# Nanobody variants against a Rothia MazG domain protein

The nanobody covers a mostly helical, strongly acidic surface of the NTP pyrophosphohydrolase MazG putative catalytic core domain-containing protein from Rothia. Tyrosines, aliphatic side chains and a few basic residues lie among the carboxylates.

Target sequence: MLKNDDYVYDMRDDDYYPPHLVQKVADELRKFDELLEAGERDPQKIQARADEVTKNINTLADEFDEEDSEIETVARESIAETFYLILKEYGLEEDFDIEELIAERDW

Starting nanobody: DVQLVESGGGLVQAGGSLRLSCAASGFTFSDYDMYWGRQAPGKGREWVSDIRFINGRKLYASSVKGRFTISRDNAKNTLYLQMNNLKPEDTALYYCVKERMDSSGKIDKVWGQGTQVTVSS

Modelled complex:
């Protein structure tokens, strides 16, 4: 599994994002990593977990806005990269298209 | 033309060290993430280590953490992998890869030809 600091690193490294909200995003992404660490390899179940994580991140956008922040290009890229790094860790990066994996995003 | 040329591979005893280089040309090296992958005989490709272009952040696969160090020299357009305490399971063809992911999740990726590392027991 990735280390805590490796989830959405570019958001953590940027003072624009409230650290507690960044941690909430990281916690959702960790749920995806945990599924794969547990050995799940059914593409439908992997997609379903990615949808759940993505939808939960969608709901955090209002919290960012309330604290004068936003899920924008840097955050979008950091989240997409984290999904990709998780897939790389388990050798699955060629089995999924990141754009399709996170298609439920509204960010 | 984009070119990635790996060198520094060879035969080494277990516990030894090697330093791999990847010479890059045909693109703006400092604008791209770089990583090392490897492929052992009869196995699929395995990601080894990343280094980010924007902040120089380094990531490592759990199998190499603490033993391998990735670095880059943007002035020389060169990516490096310092491999210490080598084990027979590190035997593989090592590839350098340039990549960049956009905000939609599309990945621009180019592979080098690789350099062979063989670790004898």

All structures and outcomes here come from prediction, and none from measurement. Numbering is sequential along each chain and follows no antibody scheme. Each trial mutates the working design, the best-ranked nanobody up to that point.

## Trial 1: Asp102→Ser

Asp102 in CDR3 has no consistent contact with the target. Predicted binding after Asp102→Ser is about unchanged. The serine grazes target Glu77, and binder Arg57 loses its salt bridge to target Glu81 at little apparent cost. The mutation is not kept.

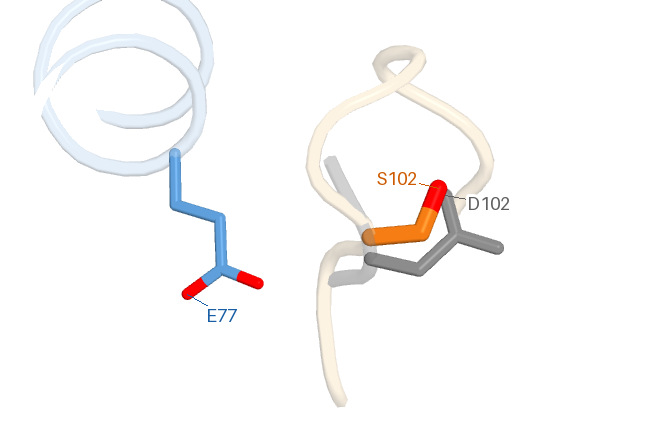
Asp102→Ser beside target Glu77, with the old side chain in gray, the new one in orange and the target's residues in blue. Each close-up shows one of several predicted models, with close polar atoms joined by dashes; the text follows the consensus of the predictions, so the two can differ.

## Trial 2: Met101→Asn

Met101 in CDR3 rests against target Ala80, Glu81 and Tyr84. The Met101→Asn variant's predicted affinity decreases, and it has no reliably modelled pose. A short, polar amide probably cannot cover the helix as methionine does, so Met101 stays.

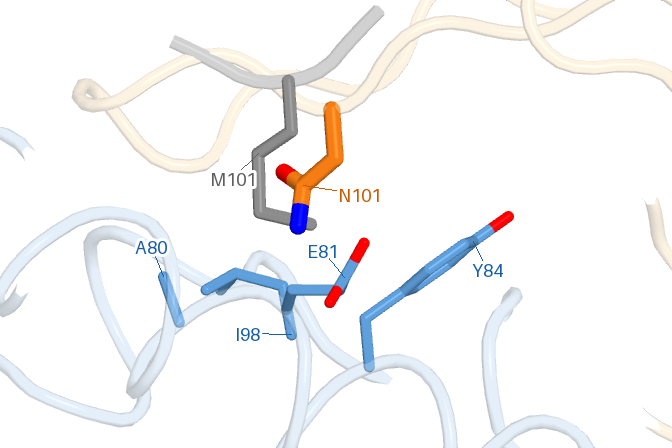
Met101→Asn with target Ala80, Glu81, Tyr84 and Ile98.

## Trial 3: Tyr35→Leu + Gly105→Ala + Lys106→Asp

Tyr35 in CDR1 lies against target Lys88. In CDR3, Gly105 brushes target Ile98 and Glu99, and Lys106 just reaches the same glutamate. With all three mutations in place, the nanobody is predicted to bind about the same.

Ala105 sits more snugly on its two neighbours, but Leu35 scarcely reaches Lys88, and Asp106 brings negative charge near target Glu99. Small gains and losses may cancel. None is carried forward.

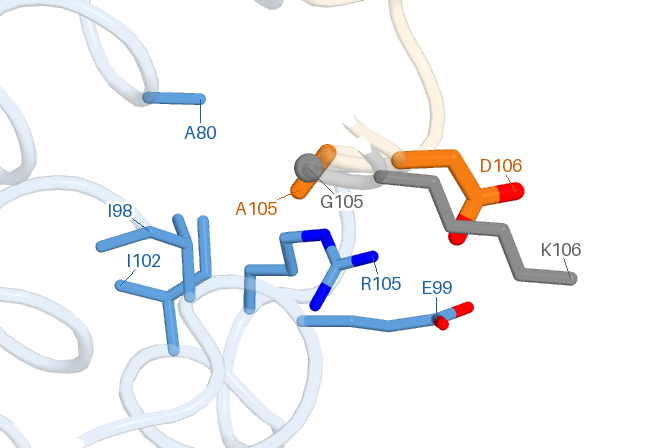
Gly105→Ala + Lys106→Asp near target Ile98, Glu99 and Ile102.

## Trial 4: Lys58→Thr

Lys58 in CDR2 makes no lasting target contact. Should the binder carry Lys58→Thr, its affinity is expected to hold roughly steady. Threonine also stays clear of the target, which likely explains the tolerance. The working design is unchanged.

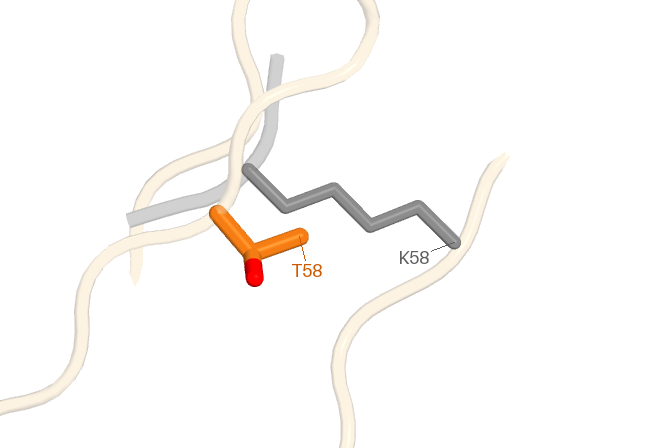
Lys58→Thr, with no target residue near enough to draw.

## Trial 5: Ile107→Asp

Ile107 in CDR3 leans on target Tyr84. Against the working design, Ile107→Asp is weaker in predicted binding, and no dependable pose emerges. The likely cost is swapping a hydrophobic partner of the ring for a carboxylate that prefers water. Ile107 stays.

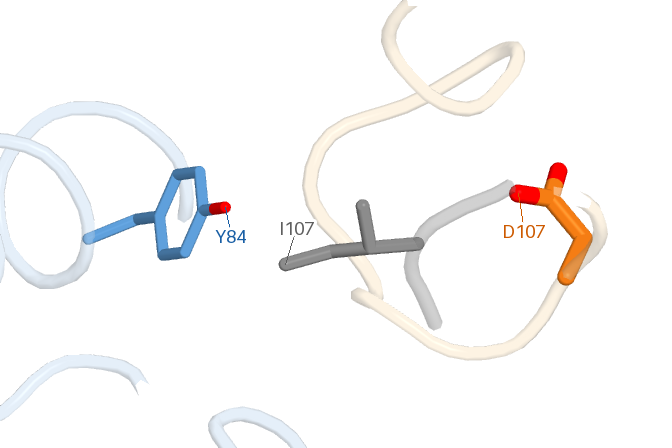
Ile107→Asp overlaid on the earlier design's pose, beside target Tyr84.

## Trial 6: Asn55→Leu + Leu59→Asn

In CDR2, Asn55 hydrogen-bonds to target Asp10, while Leu59 sits against target Asp6 and Leu85. Computed binding after the two mutations is greatly reduced, and they are dropped. The variant cannot be placed with confidence. Loss of the hydrogen bond, of the leucine's packing or of both could be responsible.

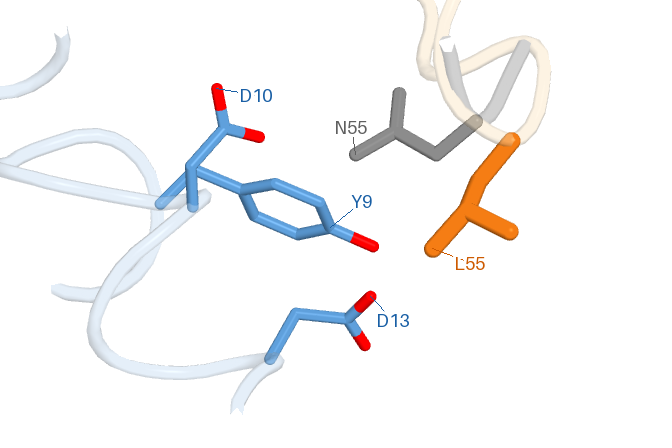
Asn55→Leu overlaid on the earlier pose, with target Tyr9, Asp10 and Asp13.

## Trial 7: Lys109→Phe

Lys109 in CDR3 hydrogen-bonds to target Tyr84 and forms a salt bridge with target Glu94. The Lys109→Phe variant's predicted affinity decreases sharply, leaving its pose uncertain. A phenyl ring can make neither interaction, which probably explains the loss. Lys109 stays.

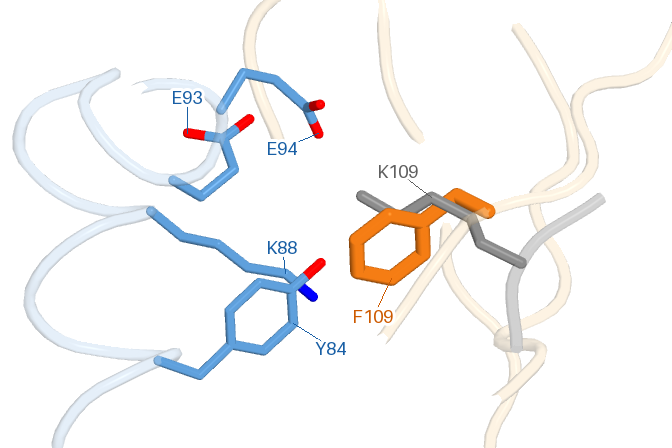
Lys109→Phe overlaid on the earlier pose, with target Tyr84, Lys88, Glu93 and Glu94.

## Trial 8: Arg57→Glu

Arg57 in CDR2 lies along target Tyr9 and pairs with target Glu81. With Arg57→Glu in place, the nanobody is predicted to bind far worse, without a settled pose. The acidic surroundings probably repel the new carboxylate, and the mutation is discarded.

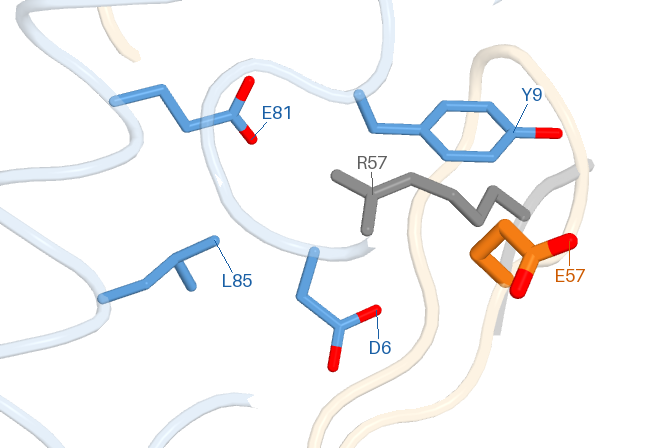
Arg57→Glu among target Asp6, Tyr9, Glu81 and Leu85.

## Trial 9: Tyr35→Leu + Leu59→Lys + Glu99→Asp

Binder Tyr35 contacts target Lys88, and Leu59 contacts target Asp6 and Leu85. The binder's Glu99, in CDR3, both presses against and hydrogen-bonds to target Tyr84, and forms a salt bridge with Lys88. Should the binder carry these mutations, its affinity is expected to fall steeply.

No trustworthy pose results, and the set is dropped. Leu35 is tolerated in trial 3, so suspicion leans toward the aspartate's shorter reach or the charge at position 59, though neither is isolated.

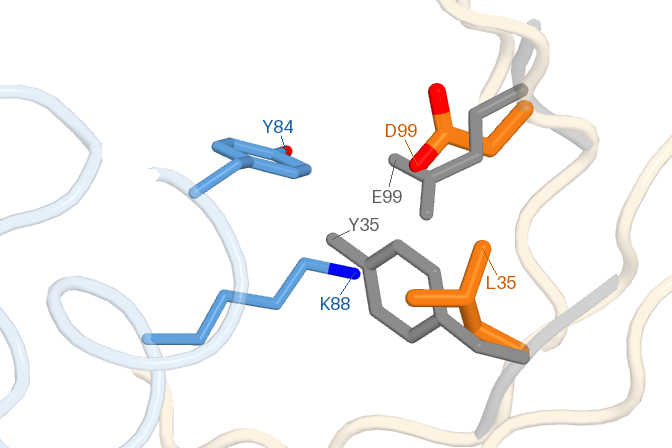
Glu99→Asp + Tyr35→Leu overlaid on the earlier pose, with target Tyr84 and Lys88.

## Trial 10: Glu99→Ile + Lys109→Leu

Binder Glu99 and Lys109 both hydrogen-bond to target Tyr84, and they pair with target Lys88 and Glu94 respectively. Against the working design, the double mutant is far weaker in predicted binding, and its placement is unresolved. Aliphatic side chains apparently cannot stand in for this polar network. Both original residues stay.

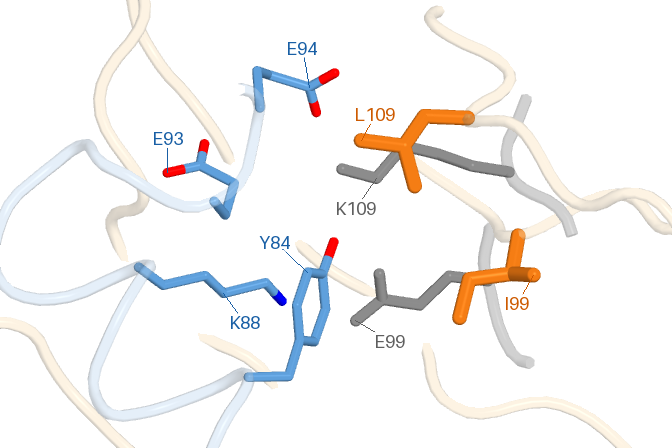
Glu99→Ile + Lys109→Leu overlaid on the earlier pose, with target Tyr84, Lys88, Glu93 and Glu94.

## Trial 11: Phe53→Arg + Gly105→Phe

Phe53 in CDR2 has no regular target contact, and Gly105 only skims target Ile98 and Glu99. Predicted binding after the two mutations is greatly improved, and this variant becomes the working design.

Phe105 nestles among target Arg76, Ala80, Ile98, Glu99, Ile102 and Arg105, whereas Arg53 only grazes target Glu81. CDR2 also changes partners: Arg52 loses its bridge to target Asp10 and meets Tyr9, Asn55 switches from Asp10 to Asp13, and Arg57 trades Glu81 for the backbone of Asp5. Filling a partly hydrophobic pocket with a ring is the likeliest source of the gain, although Arg53 may help by adding positive charge.

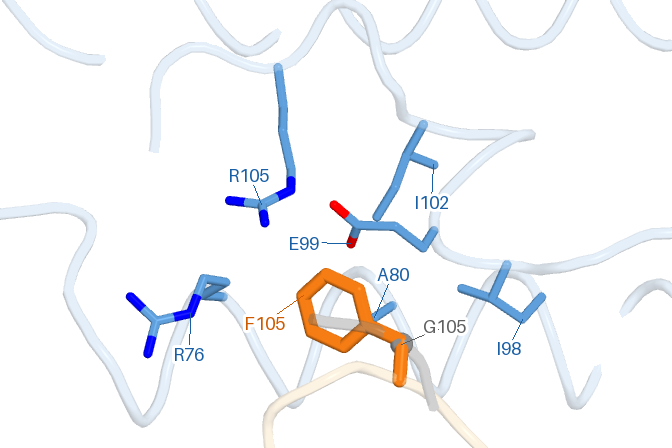
Gly105→Phe with target Arg76, Ala80, Ile98, Glu99, Ile102 and Arg105.

## Trial 12: Asp33→Lys

Asp33 in CDR1 sits near the like charge of target Glu81. The Asp33→Lys variant's predicted affinity decreases sharply, so Asp33 stays. Lys33 does form a salt bridge with Glu81, while binder Arg57 loses one with target Asp13. These contacts do not explain so large a drop, though crowding of positive charge near binder Arg52 and Arg53 is a possibility.

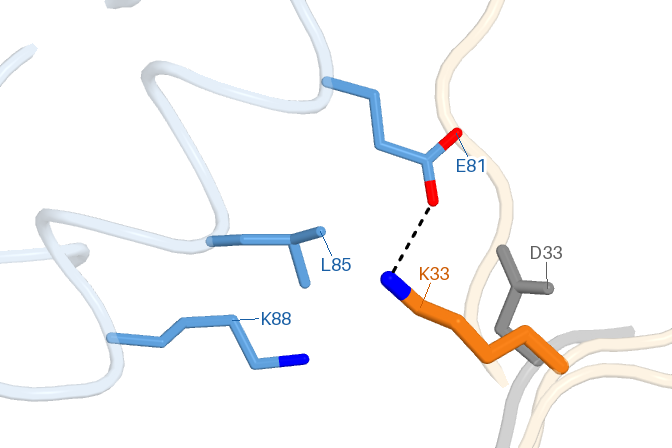
Asp33→Lys with target Glu81, Leu85 and Lys88.

## Trial 13: Leu59→Tyr + Met101→Leu

Binder Leu59 now rests on target Asp6, and Met101 spans target Ala80, Glu81, Tyr84 and Ile98. With both mutations in place, the nanobody is predicted to bind far worse.

Tyr59 contacts target Leu2 and hydrogen-bonds to Asp6 and the Lys3 backbone, but Leu101 loses Tyr84 and Ile98. Elsewhere, binder Arg53 gains salt bridges while Asn55 and Arg57 lose hydrogen bonds. Either leucine's shorter reach or the rearranged CDR2 may outweigh the new bonds. Neither mutation is kept.

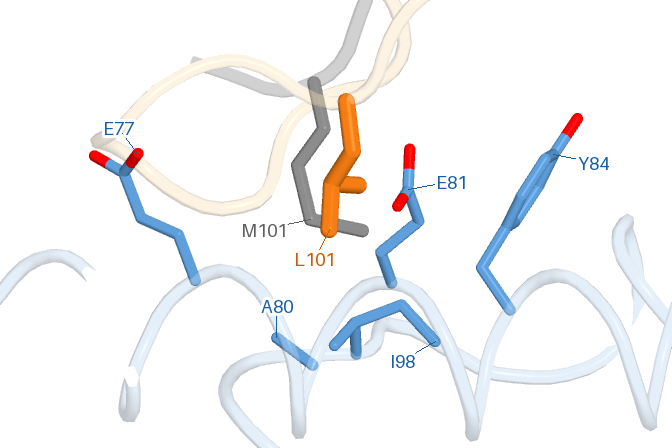
Met101→Leu with target Ala80, Glu81, Tyr84 and Ile98.

## Trial 14: Arg57→Lys

Binder Arg57 now pairs with target Asp6 and Asp13, lies on Tyr9 and hydrogen-bonds to the Asp5 backbone. Against the working design, Arg57→Lys is stronger in predicted binding, and it is carried forward. Lysine gives up Asp13, keeps the other interactions and adds packing against Asp6. Its slimmer tip may fit this stretch of helix more easily.

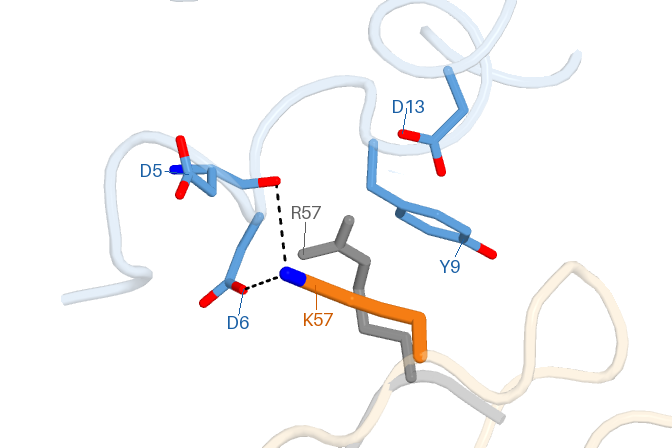
Arg57→Lys with target Asp5, Asp6, Tyr9 and Asp13.

## Trial 15: Tyr35→Gln + Phe105→Glu

Binder Tyr35 lies against target Lys88, and Phe105 occupies the pocket around target Ile98 and Ile102. Modelled binding after the two mutations is greatly reduced, and both are dropped.

Gln35 hydrogen-bonds to Lys88. Glu105 forms salt bridges with target Arg76 and Arg105 but loses Ala80 and Ile102. The new polar bonds probably fail to repay the lost aromatic packing at one or both sites.

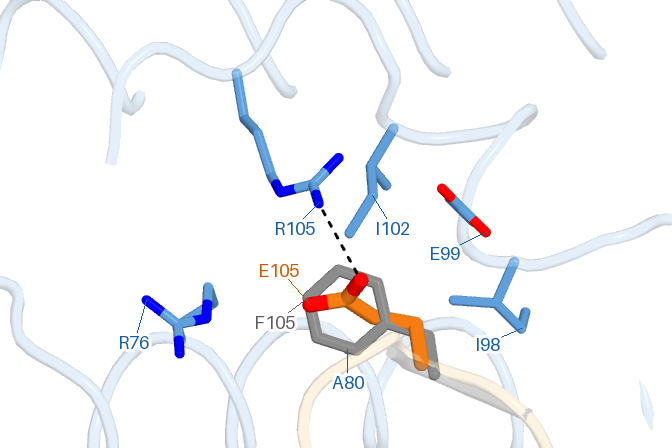
Phe105→Glu with target Arg76, Ala80, Ile98, Ile102 and Arg105.

## Trial 16: Arg52→Lys + Asn55→Arg + Leu59→Glu

Arg52 in CDR2 contacts target Tyr9 and Leu85 and pairs with Glu81, close to the like charge of Lys88. Asn55 hydrogen-bonds to target Asp13, and Leu59 touches target Asp6. The triple variant's predicted affinity decreases sharply, so it is set aside.

Lys52 retains only Tyr9, Arg55 pairs with Asp13, and Glu59 pairs with target Lys3 but sits near Asp6. The pose shifts, and binder Tyr35 and framework Trp47 lose their packing on Lys88. That displacement may be the cost, but it cannot be assigned to one mutation.

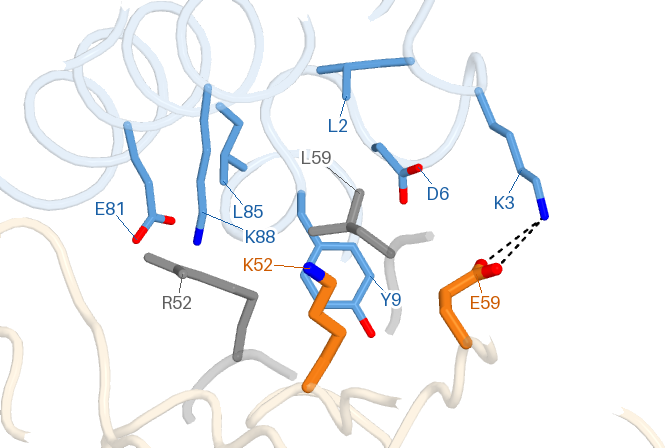
Arg52→Lys + Leu59→Glu with target Lys3, Asp6, Tyr9, Glu81 and Leu85.

## Trial 17: Arg52→Lys + Arg53→Thr

Binder Arg52 links target Tyr9, Glu81 and Leu85, while Arg53 only brushes Glu81. With both mutations in place, the nanobody is predicted to bind far worse.

Lys52 keeps Tyr9 and Glu81 but not Leu85, Thr53 has no stable partner, and binder Lys57 loses its bond to the target backbone. Losing the broad guanidinium at 52, the charge at 53 or both may account for this. Both arginines stay.

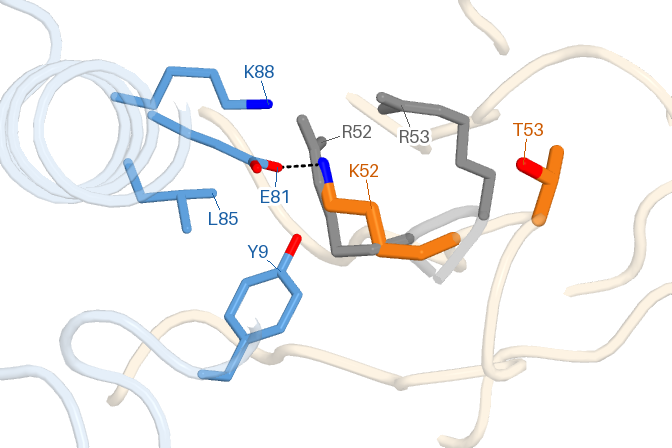
Arg52→Lys + Arg53→Thr with target Tyr9, Glu81, Leu85 and Lys88.

## Trial 18: Lys57→His + Lys58→Thr + Ser103→Glu

Binder Lys57 engages target Asp5, Asp6 and Tyr9, Lys58 has no steady partner, and Ser103 in CDR3 grazes target Glu77. Should the binder carry these mutations, its affinity is expected to rise. All three enter the working design.

His57 hydrogen-bonds to Asp6 and lies against Tyr9, and binder Leu59 gains contact with target Leu2. Thr58 only skims target Lys3 and Asp6, as Glu103 does Glu77. A ring that can also hydrogen-bond plausibly suits position 57, but its contribution is not isolated.

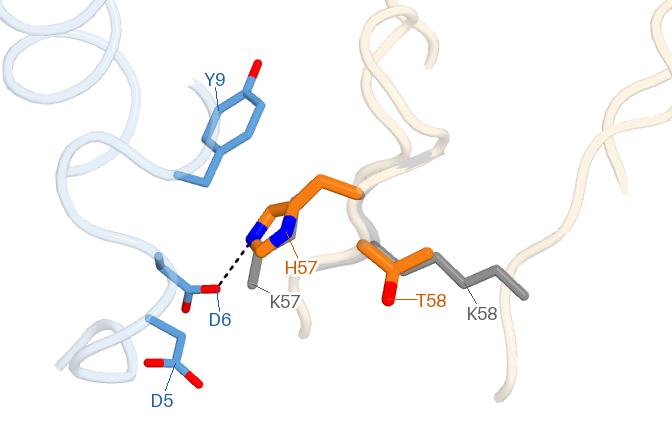
Lys57→His + Lys58→Thr with target Asp5, Asp6 and Tyr9.

## Trial 19: Tyr35→Gln + Asp50→Asn + Phe105→Leu

Binder Tyr35 rests on target Lys88, Asp50 in CDR2 forms a salt bridge with it, and Phe105 fills its pocket. Against the working design, this variant is far weaker in predicted binding and is not kept.

Gln35 hardly reaches Lys88, and Asn50 offers it only a neutral hydrogen bond. Leu105 touches target Arg76, Glu77, Ala80 and Ile102 but misses Ile98, Glu99 and Arg105. A looser hold on the lysine and a less filled pocket may both contribute.

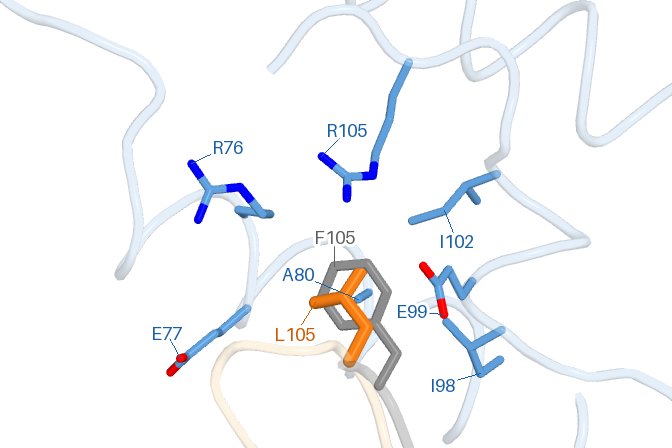
Phe105→Leu with target Arg76, Glu77, Ala80, Ile98, Glu99, Ile102 and Arg105.

## Final design: Phe53→Arg + Arg57→His + Lys58→Thr + Ser103→Glu + Gly105→Phe

The trial 18 variant ranks best overall. It is predicted to bind far better than the start, with a confidently modelled interface.

Final sequence: DVQLVESGGGLVQAGGSLRLSCAASGFTFSDYDMYWGRQAPGKGREWVSDIRRINGHTLYASSVKGRFTISRDNAKNTLYLQMNNLKPEDTALYYCVKERMDESFKIDKVWGQGTQVTVSS

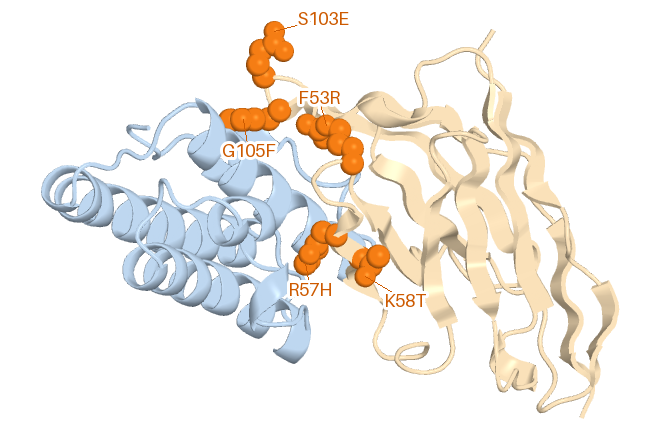
The final complex, with the target in pale blue, the binder in pale orange and side chains that differ from the start as orange spheres.

## What this target wants from a binder

The predictions favor hydrophobic packing from CDR3: phenylalanine at 105 in the pocket lined by target Ala80, Ile98 and Ile102, with methionine at 101 and isoleucine at 107 against target Tyr84. Alongside, they favor a charged network in which binder Glu99 and Lys109 hydrogen-bond to Tyr84, Asp50 and Glu99 pair with target Lys88, and Lys109 pairs with target Glu93 and Glu94. Binder Tyr35 and Trp47 add aromatic cover for Lys88.

In CDR2, the favored designs carry arginines at 52 and 53, asparagine at 55, leucine at 59, and histidine or lysine at 57 facing target Asp6 and Tyr9. Positions 58 and 102 appear tolerant. Several preferences, including the one at 105, rest on combined mutations.

The predictions argue against acids at 57 or 107, a short polar residue at 101, nonpolar residues at 109 and lysine at 33. They also caution against trading close packing for extra salt bridges, even on so charged a surface.